Target, thioredoxin from Bacillota: MREITDKEFYELSKTDSVKLFDFWAPWCGPCKMLAPVLEEVSNELTNIEFYKLNVDENQEAASEYGVMSIPTLLIMKNGEVLAEKSGYLPKEALKEFLSKY

Starting minibinder: QSKPEKFKDIIKEAFGKAKNAKEAFEAMEALKKKAREENKDKKDRFAVLFSPQYDEEKNETEWYIVILSKDGKERYELEFKYPQ

In silico complex, binder last:
Amino acid sequence: MREITDKEFYELSKTDSVKLFDFWAPWCGPCKMLAPVLEEVSNELTNIEFYKLNVDENQEAASEYGVMSIPTLLIMKNGEVLAEKSGYLPKEALKEFLSKY
Amino acid sequence: QSKPEKFKDIIKEAFGKAKNAKEAFEAMEALKKKAREENKDKKDRFAVLFSPQYDEEKNETEWYIVILSKDGKERYELEFKYPQ
């Protein structure tokens, strides 16, 4: 999964494809547990673009979109938030959550 | 005392009153609301990041909390544990 900056987040979130942004930090245990799950699902759901944003180094997007619990998955298309999900999810729950996009 | 340091103390007080995971989650939601109100002005923002993790073996929830100043010069880290 591609790691991005705040600048890249603002650029990518405006595009026409469905995107998942993983807001994470290195000190966050549940974030580390979710990372391999996201990697697996990203290889299976090729209709969704998967990105990760380290909020220790990139605070602007998290602040603007009110992300204060991590991990948080933000689903976006055309500059709009389609969904938000916080906390660890196992693979099948994540696929279920993403099935409507 | 800076805004981030003051907010660290607010978190310590609220979590210090919590006796279980349910009360800690309630405290977290109230603190998120307060942080949003304090962060309305883009010029003087700080980041608050909560990472609750349920430990199934111990039936406890552990909280890692980081507060960061906008300029990156202040960082505060807090940990709390609660039974379910």
């Amino acid at each position: 999964m591609r790691e991005i900056t705040d600048k890249e987040f603002y650029e990518l979130s405006k595009t026409d494809s469905v995107k998942l942004f993983d807001f994470w930090a290195p000190w966050c245990g549940p974030c580390k547990m979710l990372a391999p799950v996201l990697e697996e699902v990203s290889n299976e759901l090729t209709n969704i673009e998967f990105y990760k944003l380290n909020v220790d180094e990139n605070q602007e997007a998290a602040s603007e979109y009110g992300v204060m619990s991590i991990p948080t998955l933000l689903i976006m298309k055309n500059g709009e938030v389609l969904a938000e999900k916080s906390g660890y999810l196992p693979k099948e729950a994540l696929k279920e959550f993403l099935s409507k996009y | 005392q800076s805004k981030p340091e003051k907010f660290k103390d607010i978190i310590k007080e609220a979590f210090g009153k919590a006796k279980n995971a349910k009360e800690a989650f309630e405290a977290m939601e109230a603190l998120k609301k307060k942080a949003r109100e304090e962060n309305k002005d883009k010029k003087d923002r700080f980041a608050v990041l909560f990472s609750p993790q349920y430990d199934e073996e111990k039936n406890e929830t552990e909280w890692y909390i980081v507060i960061l100043s906008k300029d990156g010069k202040e960082r505060y880290e807090l940990e709390f544990k609660y039974p379910q």

The structures and effects described here were all predicted by a model, and binding was never measured.

The first candidate made F50M/L68D in the starting design, which served as the initial reference. In the binder's first strand, Phe50 formed backbone hydrogen bonds with target Met68 and Ile70 and rested its ring on Met68, while binder Leu68, in the second strand, lay against target Gln59. The predicted effect was negative. Met50 kept the backbone bonds but lost the packing. Asp68 hydrogen-bonded to Gln59 but sat close to target Asp56, so repulsion between the carboxylates was a likely cost.

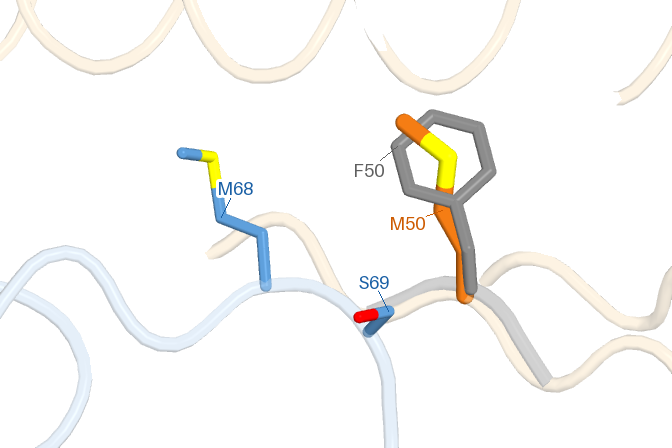
F50M, with the old side chain in gray, the new one in orange, and target Met68 and Ser69 in blue. These views use one predicted model apiece and draw its polar contacts as dashes; the text goes by what most predictions agree on, which may be fewer bonds.

Q53I replaced a first-strand glutamine that leaned on target Pro30. It had a negative predicted effect. Ile53 touched the same proline, so the contacts offered no explanation.

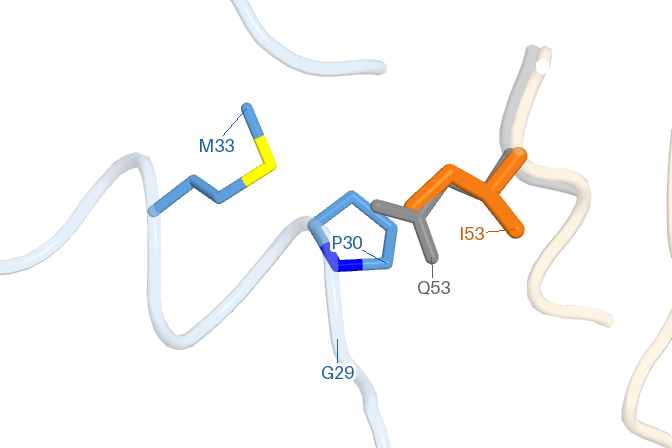
Q53I beside target Gly29, Pro30 and Met33.

R36A/R75E changed two binder arginines: Arg36, in the second helix, lay against target Met68, and Arg75, in the third strand, formed a salt bridge with target Asp56. For this pair the predicted effect was negative. Ala36 only grazed Met68, Glu75 had no stable partner, and binder Arg45 and Ala47 lost their contacts with target Ser63 and Gln59, respectively. Losing the salt bridge was a plausible cause, though the shorter side chain at 36 may have contributed.

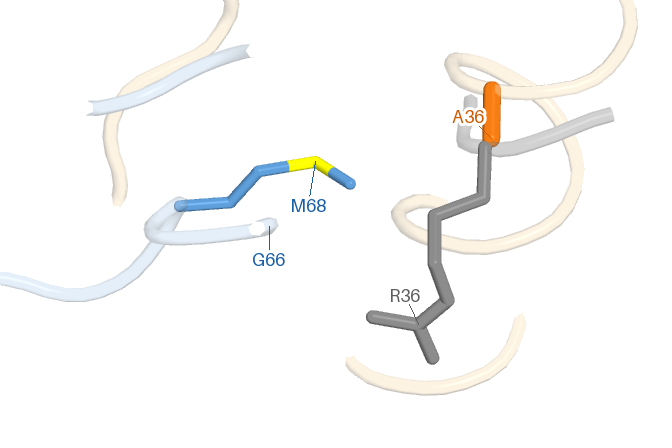
R36A near target Gly66 and Met68.

In R45Q/Y64H, the substitutions fell on a loop arginine that hydrogen-bonded to target Ser63 and a second-strand tyrosine that sat against target Trp27. The predicted effect was positive, and this candidate became the reference. His64 kept a flat ring against Trp27, Gln45 made no lasting target contact, and binder Phe50 eased off target Met68. No new contact accounted for the gain, and neither substitution could be credited alone.

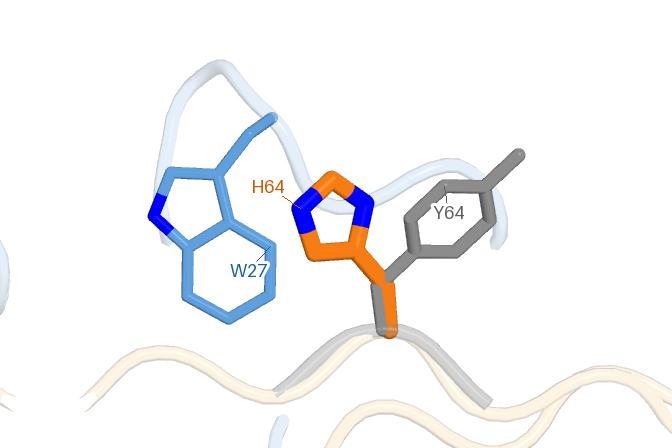
Y64H against target Trp27.

L49F altered a first-strand leucine that touched target Trp27 and Val55. Its predicted effect was positive, so the reference now carried R45Q/L49F/Y64H. Phe49 kept both contacts and also reached target Gln59, Ala62, Met68 and Ile70, while binder Gln53 picked up target Gly29. The ring probably filled a largely hydrophobic hollow that leucine had only partly occupied.

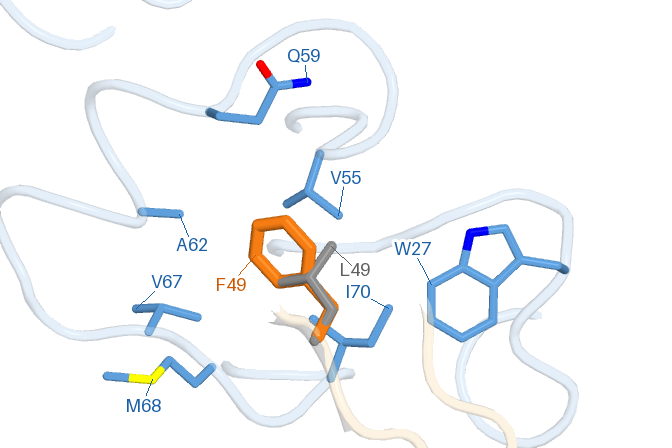
L49F among target Trp27, Val55, Gln59, Ala62, Val67, Met68 and Ile70.

Next came R36I/H64W, at the arginine beside target Met68 and the histidine beside target Trp27. The predicted effect was neutral, and the reference was retained. Ile36 and Trp64 each kept the old partner, although binder Gln53 slipped off target Gly29. Unless the substitutions offset each other, this suggested that position 36 needed a carbon surface for Met68 more than a charge, and that a larger ring at 64 added little.

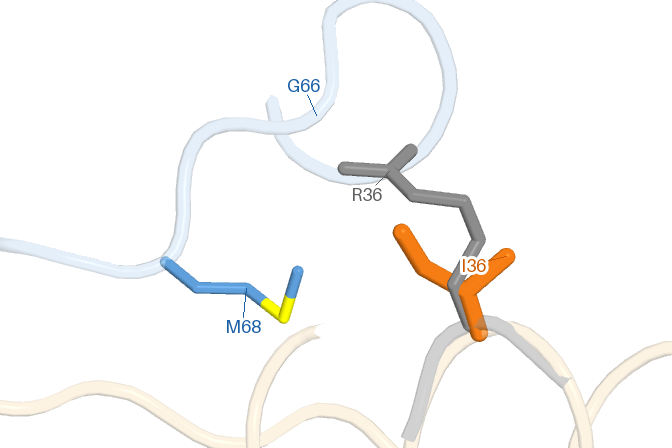
R36I next to target Gly66 and Met68.

R36L/F49I exchanged the same arginine, on target Met68, along with the phenylalanine in the hollow between target Trp27 and Ile70. Together they had a negative predicted effect. Leu36 still met Met68. Ile49 held on to target Trp27, Val55, Met68 and Ile70 but fell short of Gln59 and Ala62. Since an aliphatic residue had seemed acceptable at 36, poorer filling of the hollow was the likelier cause.

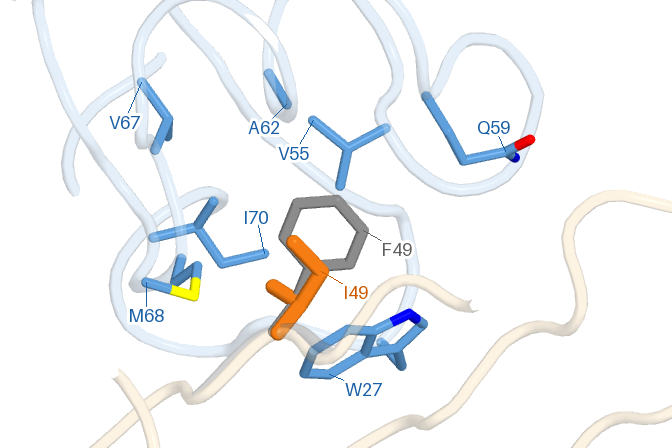
F49I surrounded by target Trp27, Val55, Gln59, Ala62, Val67, Met68 and Ile70.

F50M was then tried alone. In this reference, Phe50 again lay against target Met68, besides pairing with the backbone of Met68 and Ile70. The predicted effect was negligible, and Phe50 stayed. Met50 gave up the packing but kept the hydrogen bonds, so the backbone seemed to do the main work here. This also pointed to L68D as the liability in the first candidate, although the background had since changed.

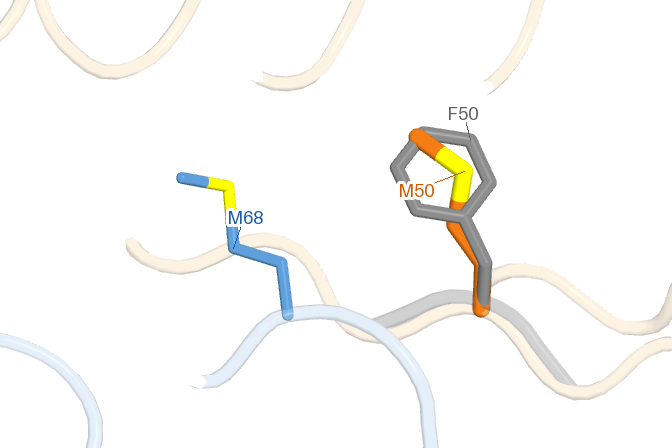
F50M alongside target Met68.

H64F swapped the histidine resting on target Trp27 for a nonpolar ring. With a neutral predicted effect, it was not carried forward. Phe64 touched Trp27 just as tyrosine, histidine and tryptophan had, suggesting that the contact did not depend on histidine's polar nitrogens.

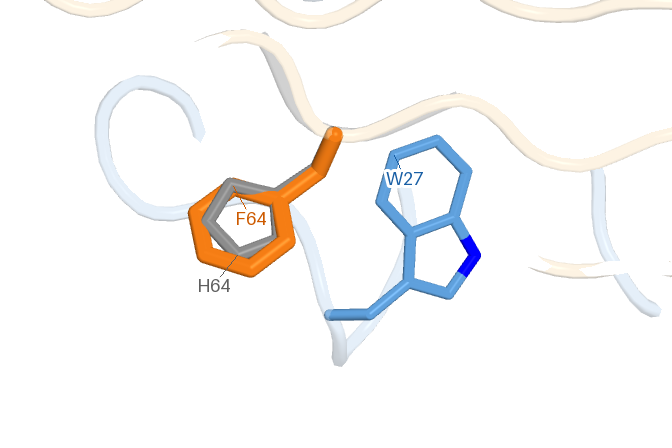
H64F facing target Trp27.

P52F/V66F placed phenylalanines at first-strand Pro52, which only brushed target Pro30, and second-strand Val66, which contacted target Trp27. The predicted effect came out negative. Phe52 still hardly reached Pro30, Phe66 touched target Asp56 as well as Trp27, and binder Gln53 lost target Gly29. A ring at 66 may have crowded the site, or removing the proline may have altered the local backbone.

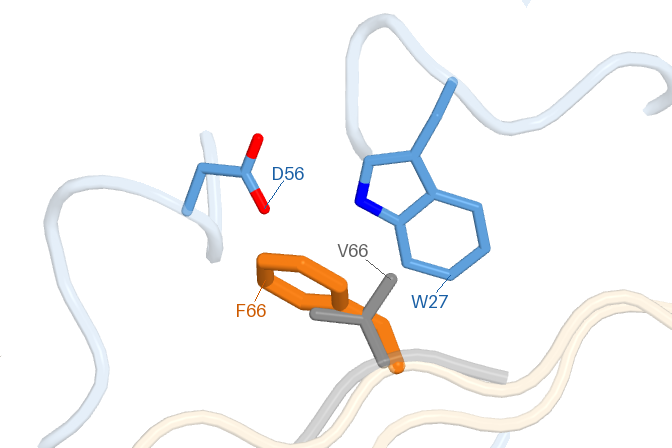
V66F with target Trp27 and Asp56.

M28L/A47P involved second-helix Met28, at the edge of contact with target Ser69, and first-strand Ala47, which sat against target Gln59. A negative predicted effect followed. Both new residues kept much the same contacts, but binder Leu68 lost a contact it had been making with target Asp56. Proline restricts the backbone and lacks an amide hydrogen, so it may have distorted the strand, although it was not tested separately.

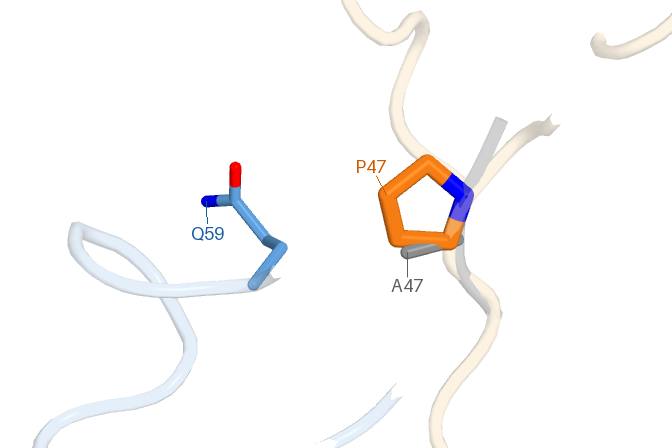
A47P beside target Gln59.

V66Y changed only the valine against target Trp27. The predicted effect was strongly negative. Tyr66 still touched Trp27, but binder Gln53 came away from target Gly29, and binder Leu68 from target Asp56. Taken with the candidate containing V66F, this suggested that there was too little room at 66 for an aromatic ring.

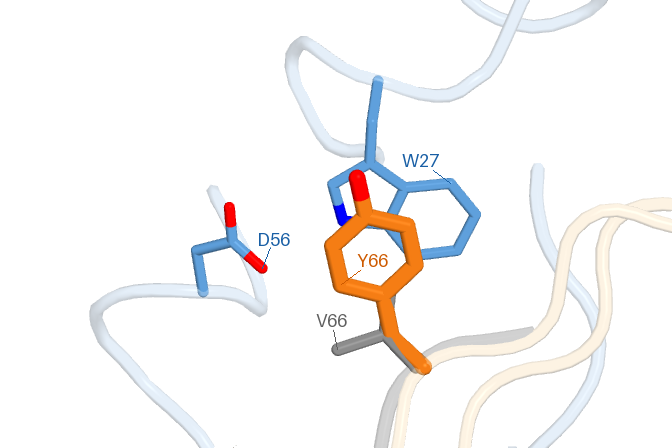
V66Y near target Trp27 and Asp56.

S51W replaced a first-strand serine tucked against target Trp27 and Cys28. This substitution had a large negative predicted effect. Trp51 contacted target Cys28, Pro30 and Ile70 but not Trp27. Binder His64 also lost Trp27, Phe49 lost target Gln59, and Gln53 lost target Gly29. The indole probably acted as a wedge where serine had let the surfaces sit close together.

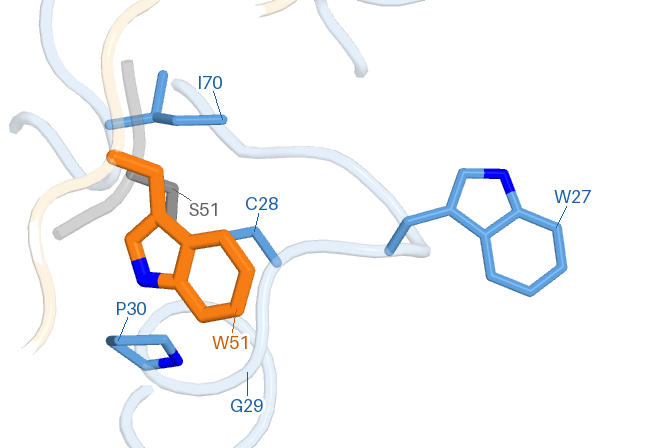
S51W among target Trp27, Cys28, Gly29, Pro30 and Ile70.

F49S/L68M substituted the phenylalanine in the target's hollow and the binder leucine lying on target Asp56 and Gln59. The predicted effect was sharply negative. The binder settled in a different position, with Ser49 on target Cys28 and its own Met68 on target Trp27. In the second helix, Lys32 and Arg36 left target Met68 and hydrogen-bonded to target Ser86 and the Gly66 backbone, respectively. A small polar residue at 49 most likely removed the anchor, though L68M may have shared the blame.

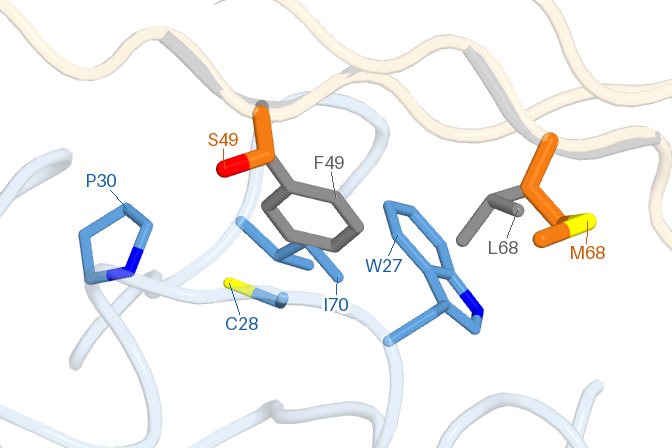
F49S/L68M, with the old binder overlaid on the new pose, near target Trp27, Cys28, Pro30 and Ile70.

R36K/L68F revisited the arginine on target Met68 and the leucine on target Asp56 and Gln59. Here the predicted effect was negative. Lys36 kept its partner, whereas Phe68 touched Asp56 without Gln59, and binder Gln53 lost target Gly29. Lysine was a conservative replacement, so a poorer fit of the rigid ring at 68 seemed the more probable reason.

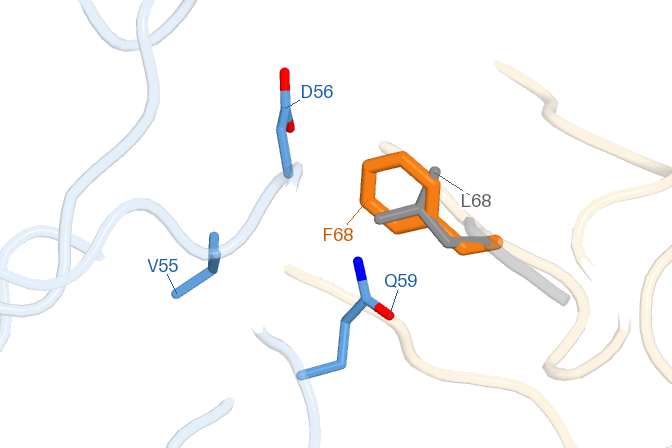
L68F next to target Val55, Asp56 and Gln59.

M28T shortened the helix methionine that skimmed target Ser69. There was essentially no predicted effect, and the reference stood. Thr28 made no consistent contact with the target, which suggested that the position contributed little to the interface.

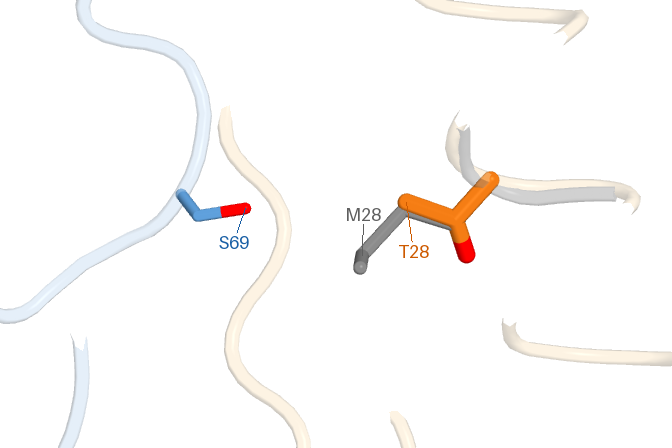
M28T with target Ser69.

A47S/Y76I changed the alanine against target Gln59 and a third-strand tyrosine with no regular target contact. The predicted effect was neutral, so neither was kept. Ser47 stayed against Gln59 and added a hydrogen bond to it, and binder Ser69 gained a backbone hydrogen bond to the same residue, but Phe49 no longer touched it. The polar gains may have been offset by the lost packing or by the cost of displacing water.

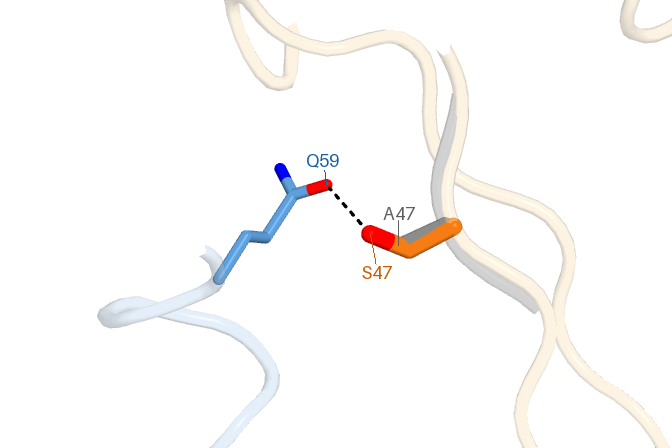
A47S against target Gln59.

The best design overall was the R45Q/L49F/Y64H variant, which had a positive predicted effect relative to the start and a confidently modelled interface.

Final sequence: QSKPEKFKDIIKEAFGKAKNAKEAFEAMEALKKKAREENKDKKDQFAVFFSPQYDEEKNETEWHIVILSKDGKERYELEFKYPQ

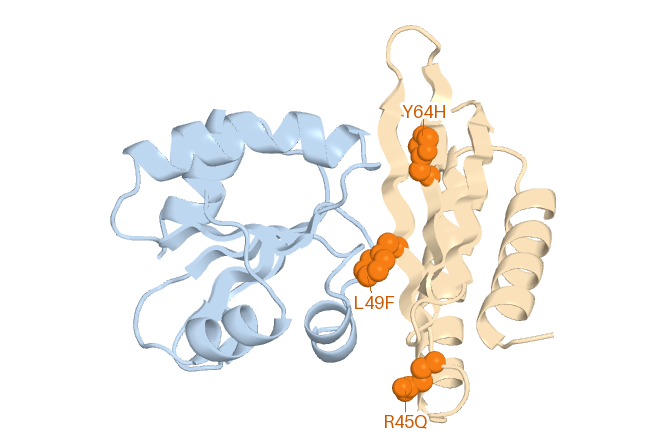
The final complex, with the target in pale blue, the binder in pale orange, and the side chains changed by R45Q/L49F/Y64H as orange spheres.

The predictions favored a binder whose first strand paired, through the backbone of residue 50, with target Met68 and Ile70, and set a large hydrophobic side chain in the neighboring hollow. Phenylalanine at 49 was the only single substitution with a positive predicted effect, and designs with leucine, isoleucine or serine there fared worse. Around target Trp27, the preferred binder residues were a small Ser51, a compact Val66 and a ring at 64, where histidine and phenylalanine did about equally well. Binder Gln53 was preferred to isoleucine beside target Gly29 and Pro30. The favored design met target Asp56 and Gln59 with Ala47, Leu68 and the positive charge of Arg75, and covered target Met68 with Lys32, Arg36 and Val48. The side chains at binder positions 28 and 50, and probably 36, had some latitude.

The predictions weighed most heavily against bulky aromatics at binder positions 51 and 66, and against the candidate that put serine at 49. On the weaker evidence of paired substitutions, they also disfavored acidic residues at binder 68 or 75, the positions facing target Asp56, as well as a ring at 68 and proline at 47.